Q: A phenylalanine lies among the leucines of a helical face on the target, a KfrA N-terminal DNA-binding domain-containing protein from Diaphorobacter sp. J5-51. An 81-residue minibinder is designed against that face.

The target sequence is: MTGKLEKHTHVDAGIQATLRARMPIEAPRKEKTRLAASLLFFEHGIYPSAKVVLAYTQQGSLTDINRDLHEFWQELRDKARVRLDAPYLPQELQDGFADALGRMWELSVTNARACFEAERLDAQNEVARAQRSQIEAERMAREMSSRLQLLDAEMHQERERREIAEKLLAGC

The starting binder is: SEVEELLDKLENDESLSAFQRMKLLREIANALAREGASLKEIIKVLKEAIRGVLARYDFPNEENREQFEYLLEILEKIEKS

Folding the sequences together gives this model.
């Protein structure tokens, strides 16, 4: 993780072109998610949330991509630990790399959790806003329907008054 | 050479995250060791590369910068021992 929490909601044309150049058309969803997440995180410093990854890969559901991302982060953690034990380097230096990468990894996980919660709360708020708009629109529609019914009744009453008046004028 | 390619990537690939730069530094150290470079030579190359990152890379947060500074301290400790 870059450490700078960045809300990335629009597809960058340059990033998308790079992804399409590297991604086999027939690659499975999991591999597409891994490539997109890796490109975004490692090469551009963008947190690869499920929403952002889906915008780039255009394949799968948010649930599927969240599962793929969980596996992506788990795999990176496992690889980082295994690769920190280089046989040709003094142990103190190897431990230094391991400590630095581990601390950066923990920061990335913390930022990823914060970003995920922010996106979840944003989605909940969008749903709530849409529900309130729907309720208000339904209220306004009912009010307009009531006004139209009242107007129709008034027009009917006026028509009857004219008919009565016309009959009075004609009965002579 | 492998080392030259890795150093060139570290210096010129602006898309690398702090994490990827640290992994590249480890890879450079491994490549130097495979080429038979002395420990002193490896320390010298790593110190210069880290100083380059600290001078040119716009870190997203101070915690990431601190890890590179920490690694410099370890290299200086090894150099003096």
């Amino acid at each position: 993780m870059t450490g700078k929490l960045e809300k990335h909601t629009h597809v960058d044309a340059g990033i998308q072109a790079t992804l399409r150049a590297r991604m086999p058309i027939e690659a499975p969803r999991k591999e597409k998610t891994r490539l997109a997440a890796s490109l975004l995180f490692f090469e551009h410093g963008i947190y690869p949330s499920a929403k952002v990854v889906l915008a780039y890969t255009q394949q799968g559901s948010l649930t599927d991509i969240n599962r793929d991302l969980h596996e992506f982060w788990q795999e990176l953690r496992d690889k980082a630990r295994v690769r920190l034990d280089a046989p040709y380097l003094p142990q103190e230096l190897q431990d230094g790399f391991a400590d630095a990468l581990g601390r950066m990894w923990e920061l990335s996980v913390t930022n990823a959790r914060a970003c995920f919660e922010a996106e979840r709360l944003d989605a909940q708020n969008e749903v709530a806003r849409a529900q309130r708009s729907q309720i208000e629109a339904e209220r306004m529609a009912r009010e307009m329907s009531s006004r139209l019914q009242l107007l129709d009744a008034e027009m009917h009453q006026e028509r009857e008054r004219r008919e009565i008046a016309e009959k009075l004028l004609a009965g002579c | 050479s492998e080392v030259e390619e890795l150093l060139d990537k570290l210096e010129n690939d602006e898309s690398l995250s702090a994490f990827q730069r640290m992994k590249l530094l480890r890879e450079i150290a491994n490549a130097l060791a495979r080429e038979g470079a002395s420990l002193k030579e490896i320390i010298k190359v790593l110190k210069e590369a880290i100083r380059g990152v600290l001078a040119r890379y716009d870190f997203p947060n101070e915690e990431n910068r601190e890890q590179f500074e920490y690694l410099l301290e370890i290299l200086e400790k090894i150099e003096k021992s």

How do they meet?

A: The binder's second and fourth helices cover that residue, target Phe97, along with Leu93, Leu101 and Met104. All structures and binding outcomes here are computed, not measured. Swaps are always in the binder, and the partners they touch are the target's. Each mutant is compared with the reference, the best design so far.

Q: What comes of lysine 23 to tyrosine with asparagine 61 to phenylalanine? Lys23 touches Leu101, while Asn61, in a loop, has no lasting partner.

A: The pair is computed to be favorable and becomes the reference. Tyr23 lies against Lys79, and Phe61 reaches Glu43, His44 and Leu107. The rings probably cover more surface, though their contributions cannot be separated.

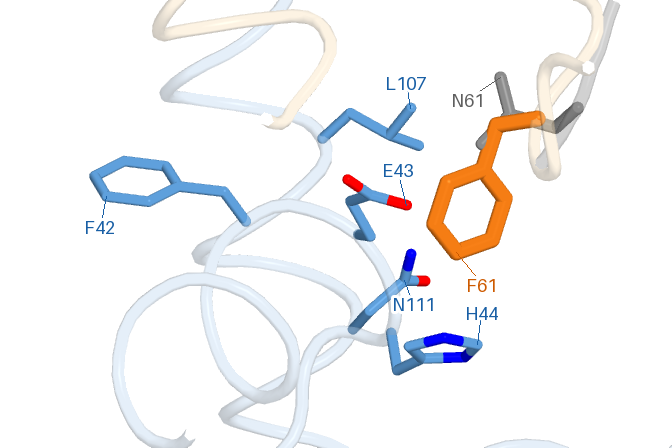
Asparagine 61 to phenylalanine near target Glu43, His44 and Leu107, with the old side chain gray, the new orange and the target's residues blue. Throughout, dashed lines are the polar contacts of just the one model drawn; the text follows the consensus of the predictions, so the two can differ.

Q: And tyrosine 57 to isoleucine with proline 60 to aspartate? In that same loop, Tyr57 grazes Glu43 and Pro60 rests against it.

A: This mutant is computed to be neutral, so the reference stays. Ile57 has no steady partner and Asp60 only brushes Lys4, suggesting that the old contacts matter little.

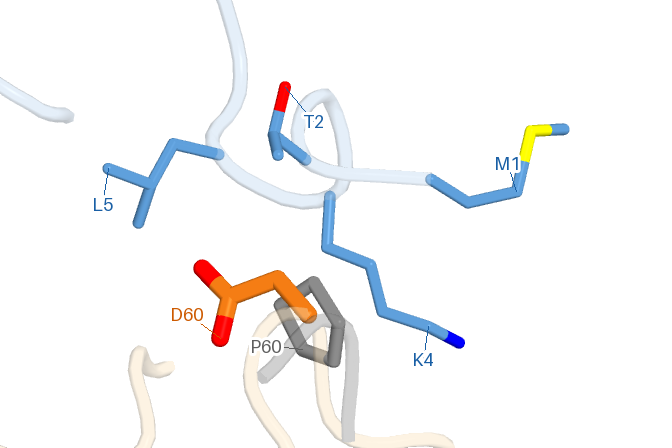
Proline 60 to aspartate near target Met1, Thr2, Lys4 and Leu5.

Q: What about arginine 26 to histidine with leucine 71 to asparagine? Arg26 hydrogen-bonds to the Val82 backbone and touches Leu84, Phe97 and Leu101. Leu71 meets Gly96 and Phe97.

A: Together they are computed to be favorable, and both carry forward. His26 fits against Val82, Leu84 and Phe97 and hydrogen-bonds to the Arg83 backbone, while Asn71 bonds to the Gly96 backbone. Compact polar side chains may suit places where exposed backbone borders hydrophobic surface.

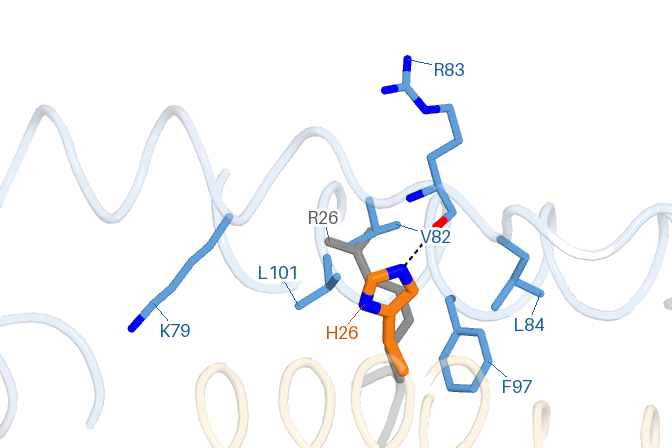
Arginine 26 to histidine among target Val82, Arg83, Leu84 and Phe97.

Q: How does phenylalanine 61 to histidine fare? Phe61 contacts Glu43, His44 and Leu107.

A: It is computed to be unfavorable and is dropped. His61 still touches Glu43 and Leu107 and bonds to the Glu43 backbone, but loses His44. The larger, more hydrophobic ring seems worth more than that bond.

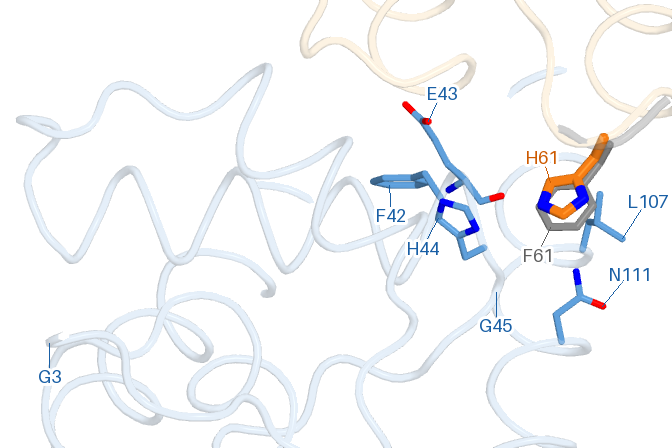
Phenylalanine 61 to histidine near target Glu43, His44 and Leu107.

Q: Take phenylalanine 19 to leucine with alanine 37 to methionine. Phe19 nestles among Phe42, Leu76, Lys79, Ala80, Leu101 and Met104, and the Ala37 backbone hydrogen-bonds to Tyr88.

A: The result is computed to be strongly unfavorable, and the reference stands. Met37 keeps the backbone bond. Leu19 touches Phe42, Leu101, Met104 and Trp105 but misses Leu76, Lys79 and Ala80. An underfilled pocket is the likely cause, though Met37 may contribute.

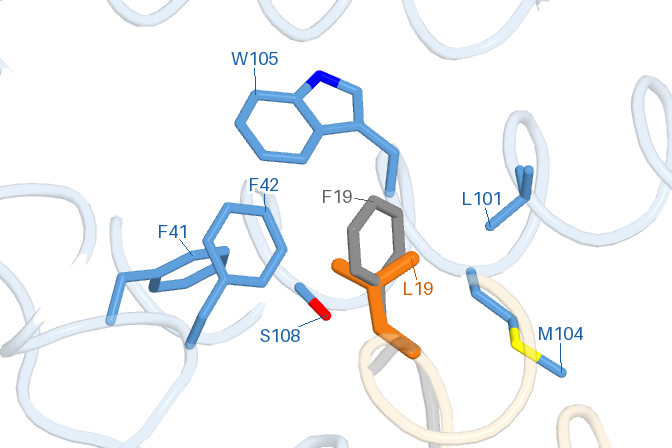
Phenylalanine 19 to leucine among target Phe42, Leu101, Met104 and Trp105.

Q: What of tyrosine 23 to phenylalanine with leucine 39 to aspartate? Tyr23 leans on Lys79 and Val82, and Leu39 on Pro90.

A: This pair is computed to be strongly unfavorable and is discarded. The binder cannot be placed reliably, so its new contacts are unknown. A charge beside nonpolar Pro90 could be costly, as could losing the tyrosine hydroxyl.

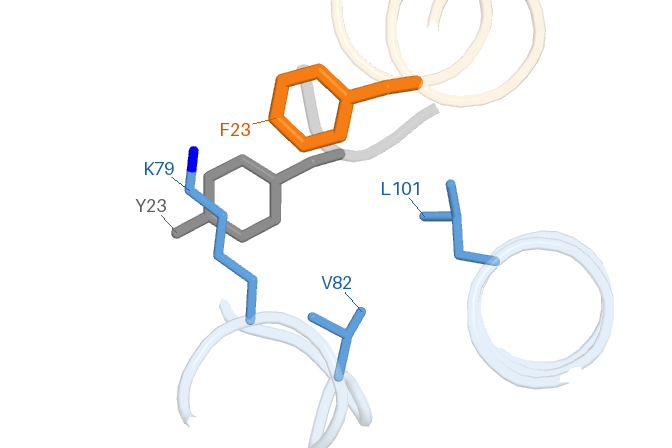
Tyrosine 23 to phenylalanine near target Lys79, Val82 and Leu101.

Q: And glutamine 20 to asparagine with glutamate 63 to glutamine? Gln20 hydrogen-bonds to Ser38, and Glu63 touches Leu107.

A: The change is computed to be neutral and is not kept. Both new residues retain those partners, so neither contact appears to need the original length or charge.

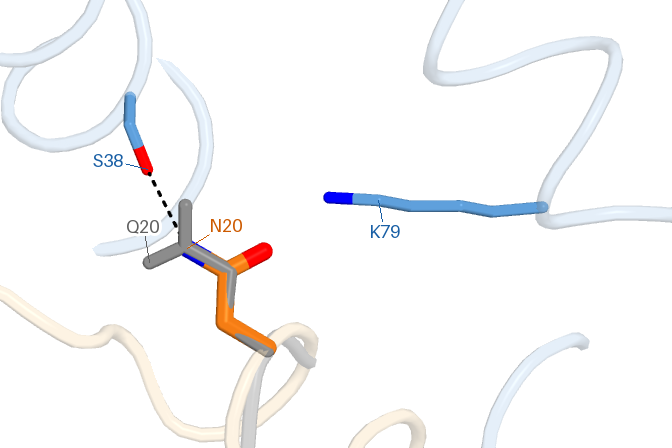
Glutamine 20 to asparagine near target Ser38 and Lys79.

Q: What happens with phenylalanine 19 to lysine and leucine 75 to tyrosine? Phe19 occupies the pocket by Phe42 and Leu101, while Leu75 skims Leu93.

A: Computed to be strongly unfavorable, the mutant is set aside, and its position on the target is uncertain. Lysine would bring charge into a largely hydrophobic pocket, although the bulkier Tyr75 could also interfere.

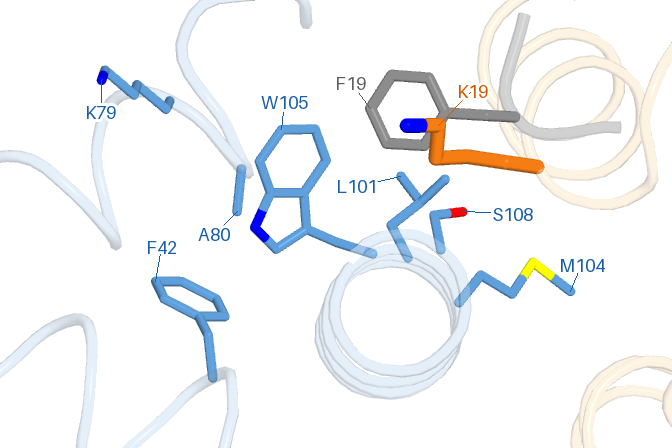
Phenylalanine 19 to lysine among target Phe42, Leu101, Met104 and Trp105.

Q: What does serine 38 to alanine do? The binder's Ser38 sits in a loop with no steady target contact.

A: It is computed to be unfavorable, so serine stays. Ala38 has no partner either, and the contacts offer no explanation. Serine may cap the following helix, but that is conjecture.

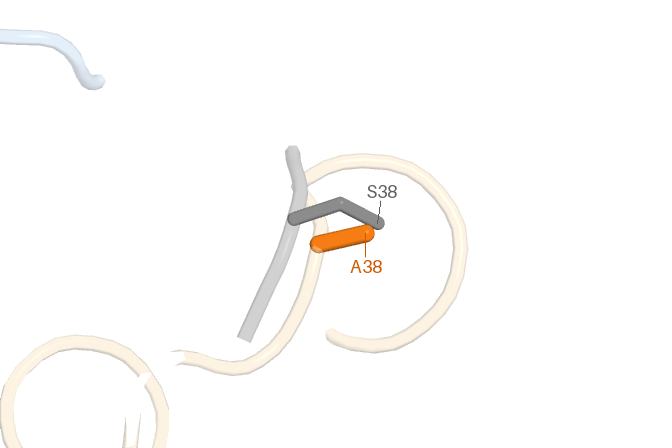
Serine 38 to alanine, with no target residue close enough to be drawn.

Q: Consider methionine 22 to alanine with isoleucine 42 to methionine. Met22 spans Phe97, Ala100, Leu101 and Met104, while Ile42 lightly contacts Tyr88 and Leu89.

A: These swaps are computed to be strongly unfavorable, and neither is retained. No dependable arrangement of the complex emerges. Alanine plausibly leaves a central cavity, though Met42 might also disturb the binder's core.

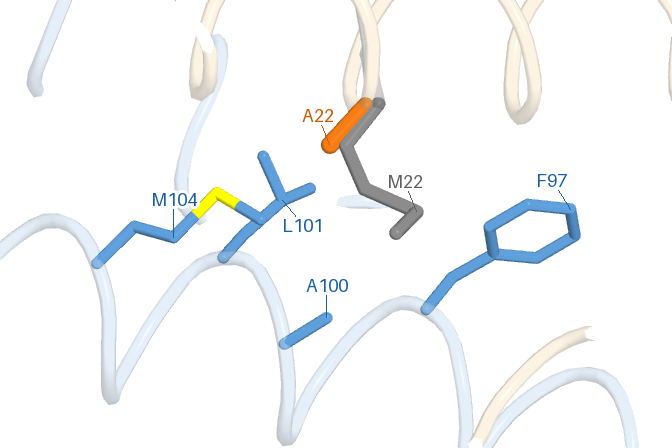
Methionine 22 to alanine near target Phe97, Ala100, Leu101 and Met104.

Q: How about phenylalanine 59 to leucine with glutamate 63 to lysine? Phe59 has no regular target partner, and Glu63 meets Leu107.

A: The combination is computed to be strongly unfavorable, leaving the reference in place. Leu59 still has no partner and Lys63 still meets Leu107, so these contacts explain little. Phe59 may brace the loop, or added positive charge may be unwelcome near target Arg103.

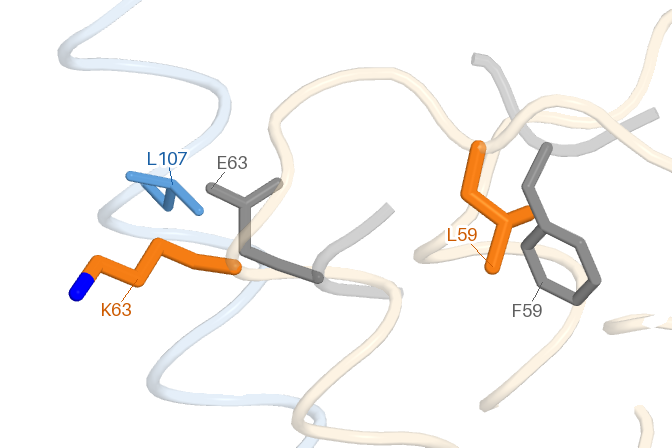
Glutamate 63 to lysine and phenylalanine 59 to leucine, with target Leu107.

Q: And asparagine 30 to tyrosine? Asn30 touches Leu84 and hydrogen-bonds to the Asp85 backbone.

A: Even alone, this swap is computed to be strongly unfavorable, so Asn30 remains. Tyr30 keeps Leu84 but loses the hydrogen bond, and the binder's His26 loses its bond to Arg83. The bulky ring probably disrupts the close fit along this target loop.

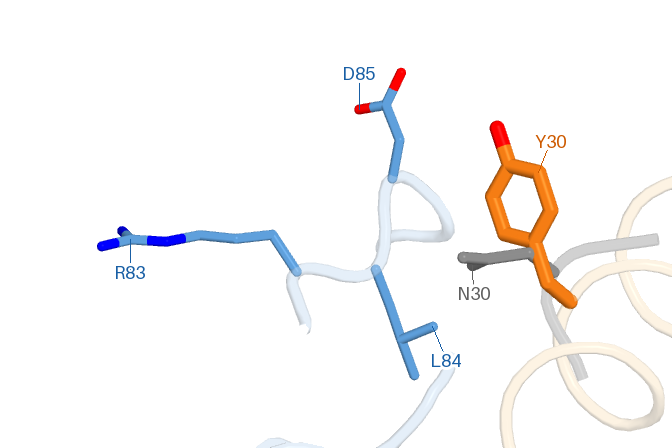
Asparagine 30 to tyrosine beside target Arg83, Leu84 and Asp85.

Q: What follows from glutamine 20 to glutamate with leucine 32 to methionine? Gln20 bonds to target Ser38, and Leu32 has no lasting target contact.

A: The mutant is computed to be favorable and becomes the reference. Glu20 keeps the Ser38 bond and adds a salt bridge to Arg34, while Met32 gains no partner. Charge pairing is the likelier reason, though it is not isolated.

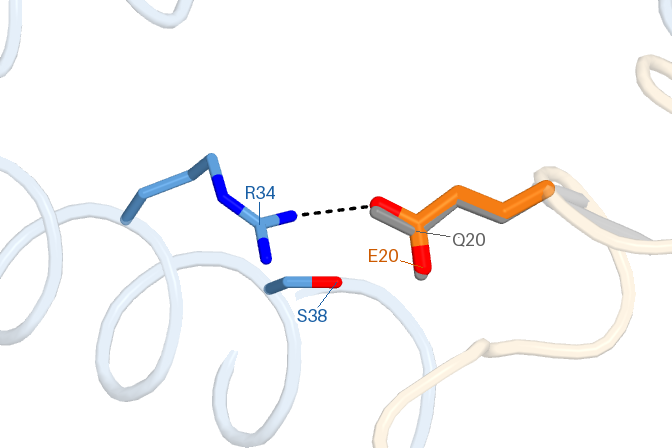
Glutamine 20 to glutamate near target Arg34 and Ser38.

Q: What about asparagine 71 to histidine? Asn71 touches Gly96 and bonds to its backbone.

A: This is computed to be neutral, and Asn71 is kept. His71 gives up the bond but lies against both Gly96 and Phe97, perhaps an even trade.

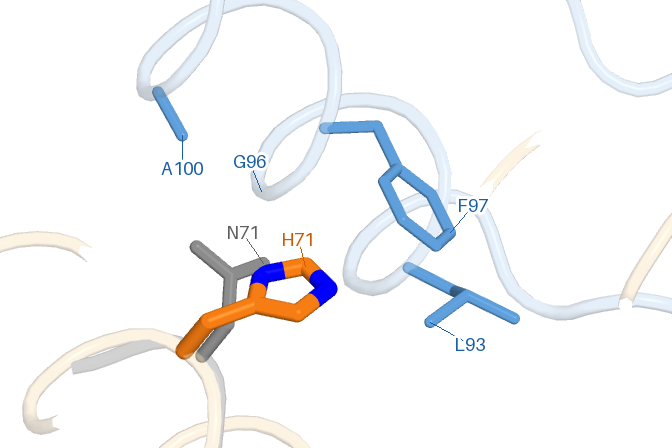
Asparagine 71 to histidine near target Leu93, Gly96, Phe97 and Ala100.

Q: And isoleucine 78 to tyrosine? Near the binder's C-terminus, Ile78 contacts Pro90 and Leu93.

A: The swap is computed to be favorable and joins the reference. Tyr78 leaves Leu93, rests against Pro90 and Glu92, and hydrogen-bonds to Glu92. A ring with a polar tip seems suited to this partly charged edge.

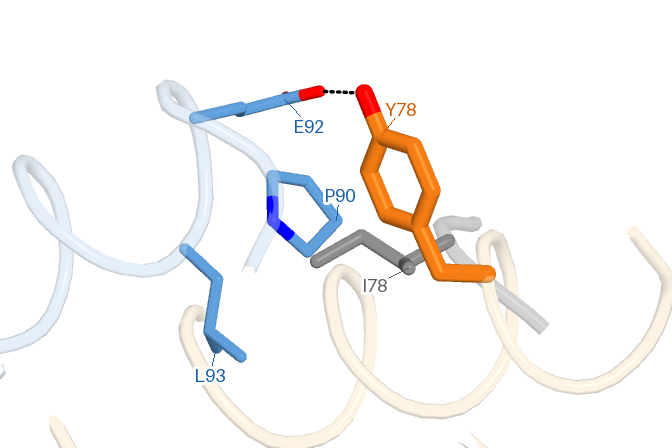
Isoleucine 78 to tyrosine near target Pro90, Glu92 and Leu93.

Q: How does alanine 18 to tyrosine with glutamine 67 to tyrosine fare? Ala18 just reaches Met104, and Gln67 contacts Ala100, Arg103 and Met104.

A: The pair is computed to be neutral and is not adopted. Tyr67 keeps the same partners. Tyr18 touches Phe42 and Met104 and bonds to Ser108 and the Phe42 backbone. The binder's Phe19 loses Met104, however, which may offset the gains.

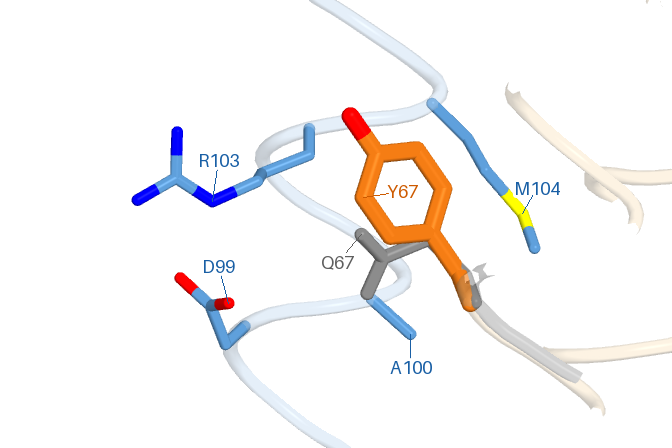
Glutamine 67 to tyrosine near target Asp99, Ala100, Arg103 and Met104.

Q: Which design is best overall?

A: The reference carrying Glu20, Tyr23, His26, Met32, Phe61, Asn71 and Tyr78 is computed to be far more favorable than the start, with a confidently modelled interface.

Its sequence is: SEVEELLDKLENDESLSAFERMYLLHEIANAMAREGASLKEIIKVLKEAIRGVLARYDFPFEENREQFEYNLEILEKYEKS

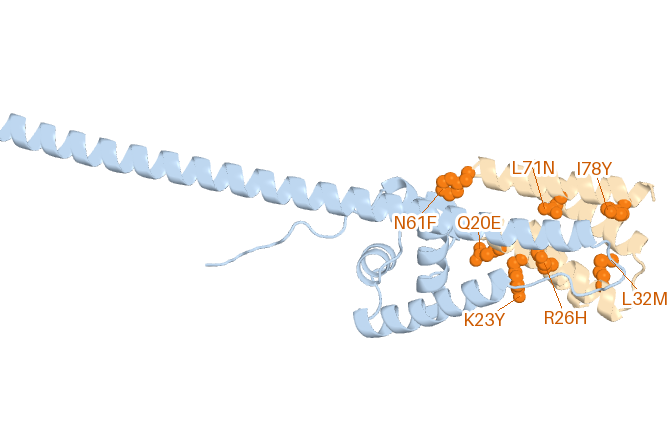
The final complex, with the target pale blue, the binder pale orange and side chains differing from the start as orange spheres.

Q: What does this target want from a binder?

A: The predictions favor a well-filled hydrophobic center, with binder Phe19 in the pocket by target Phe42 and Leu101, and Met22 across Phe97 and Met104. Around it, they favor compact polar residues that bond to target backbone: His26 and Asn30 along the loop from Val82 to Asp85, and Asn71 at Gly96, where histidine does about as well. At the edges, they favor Phe61 by Leu107, Tyr78 by Pro90 and Glu92, Tyr23 by Lys79, and acidic Glu20 facing Arg34.

The clearest predicted penalties come from tyrosine at binder position 30, histidine at 61 and alanine at 38. Paired swaps, where blame is less certain, also argue against shrinking 19 or 22, charging 19 or 39, and combining leucine at 59 with lysine at 63.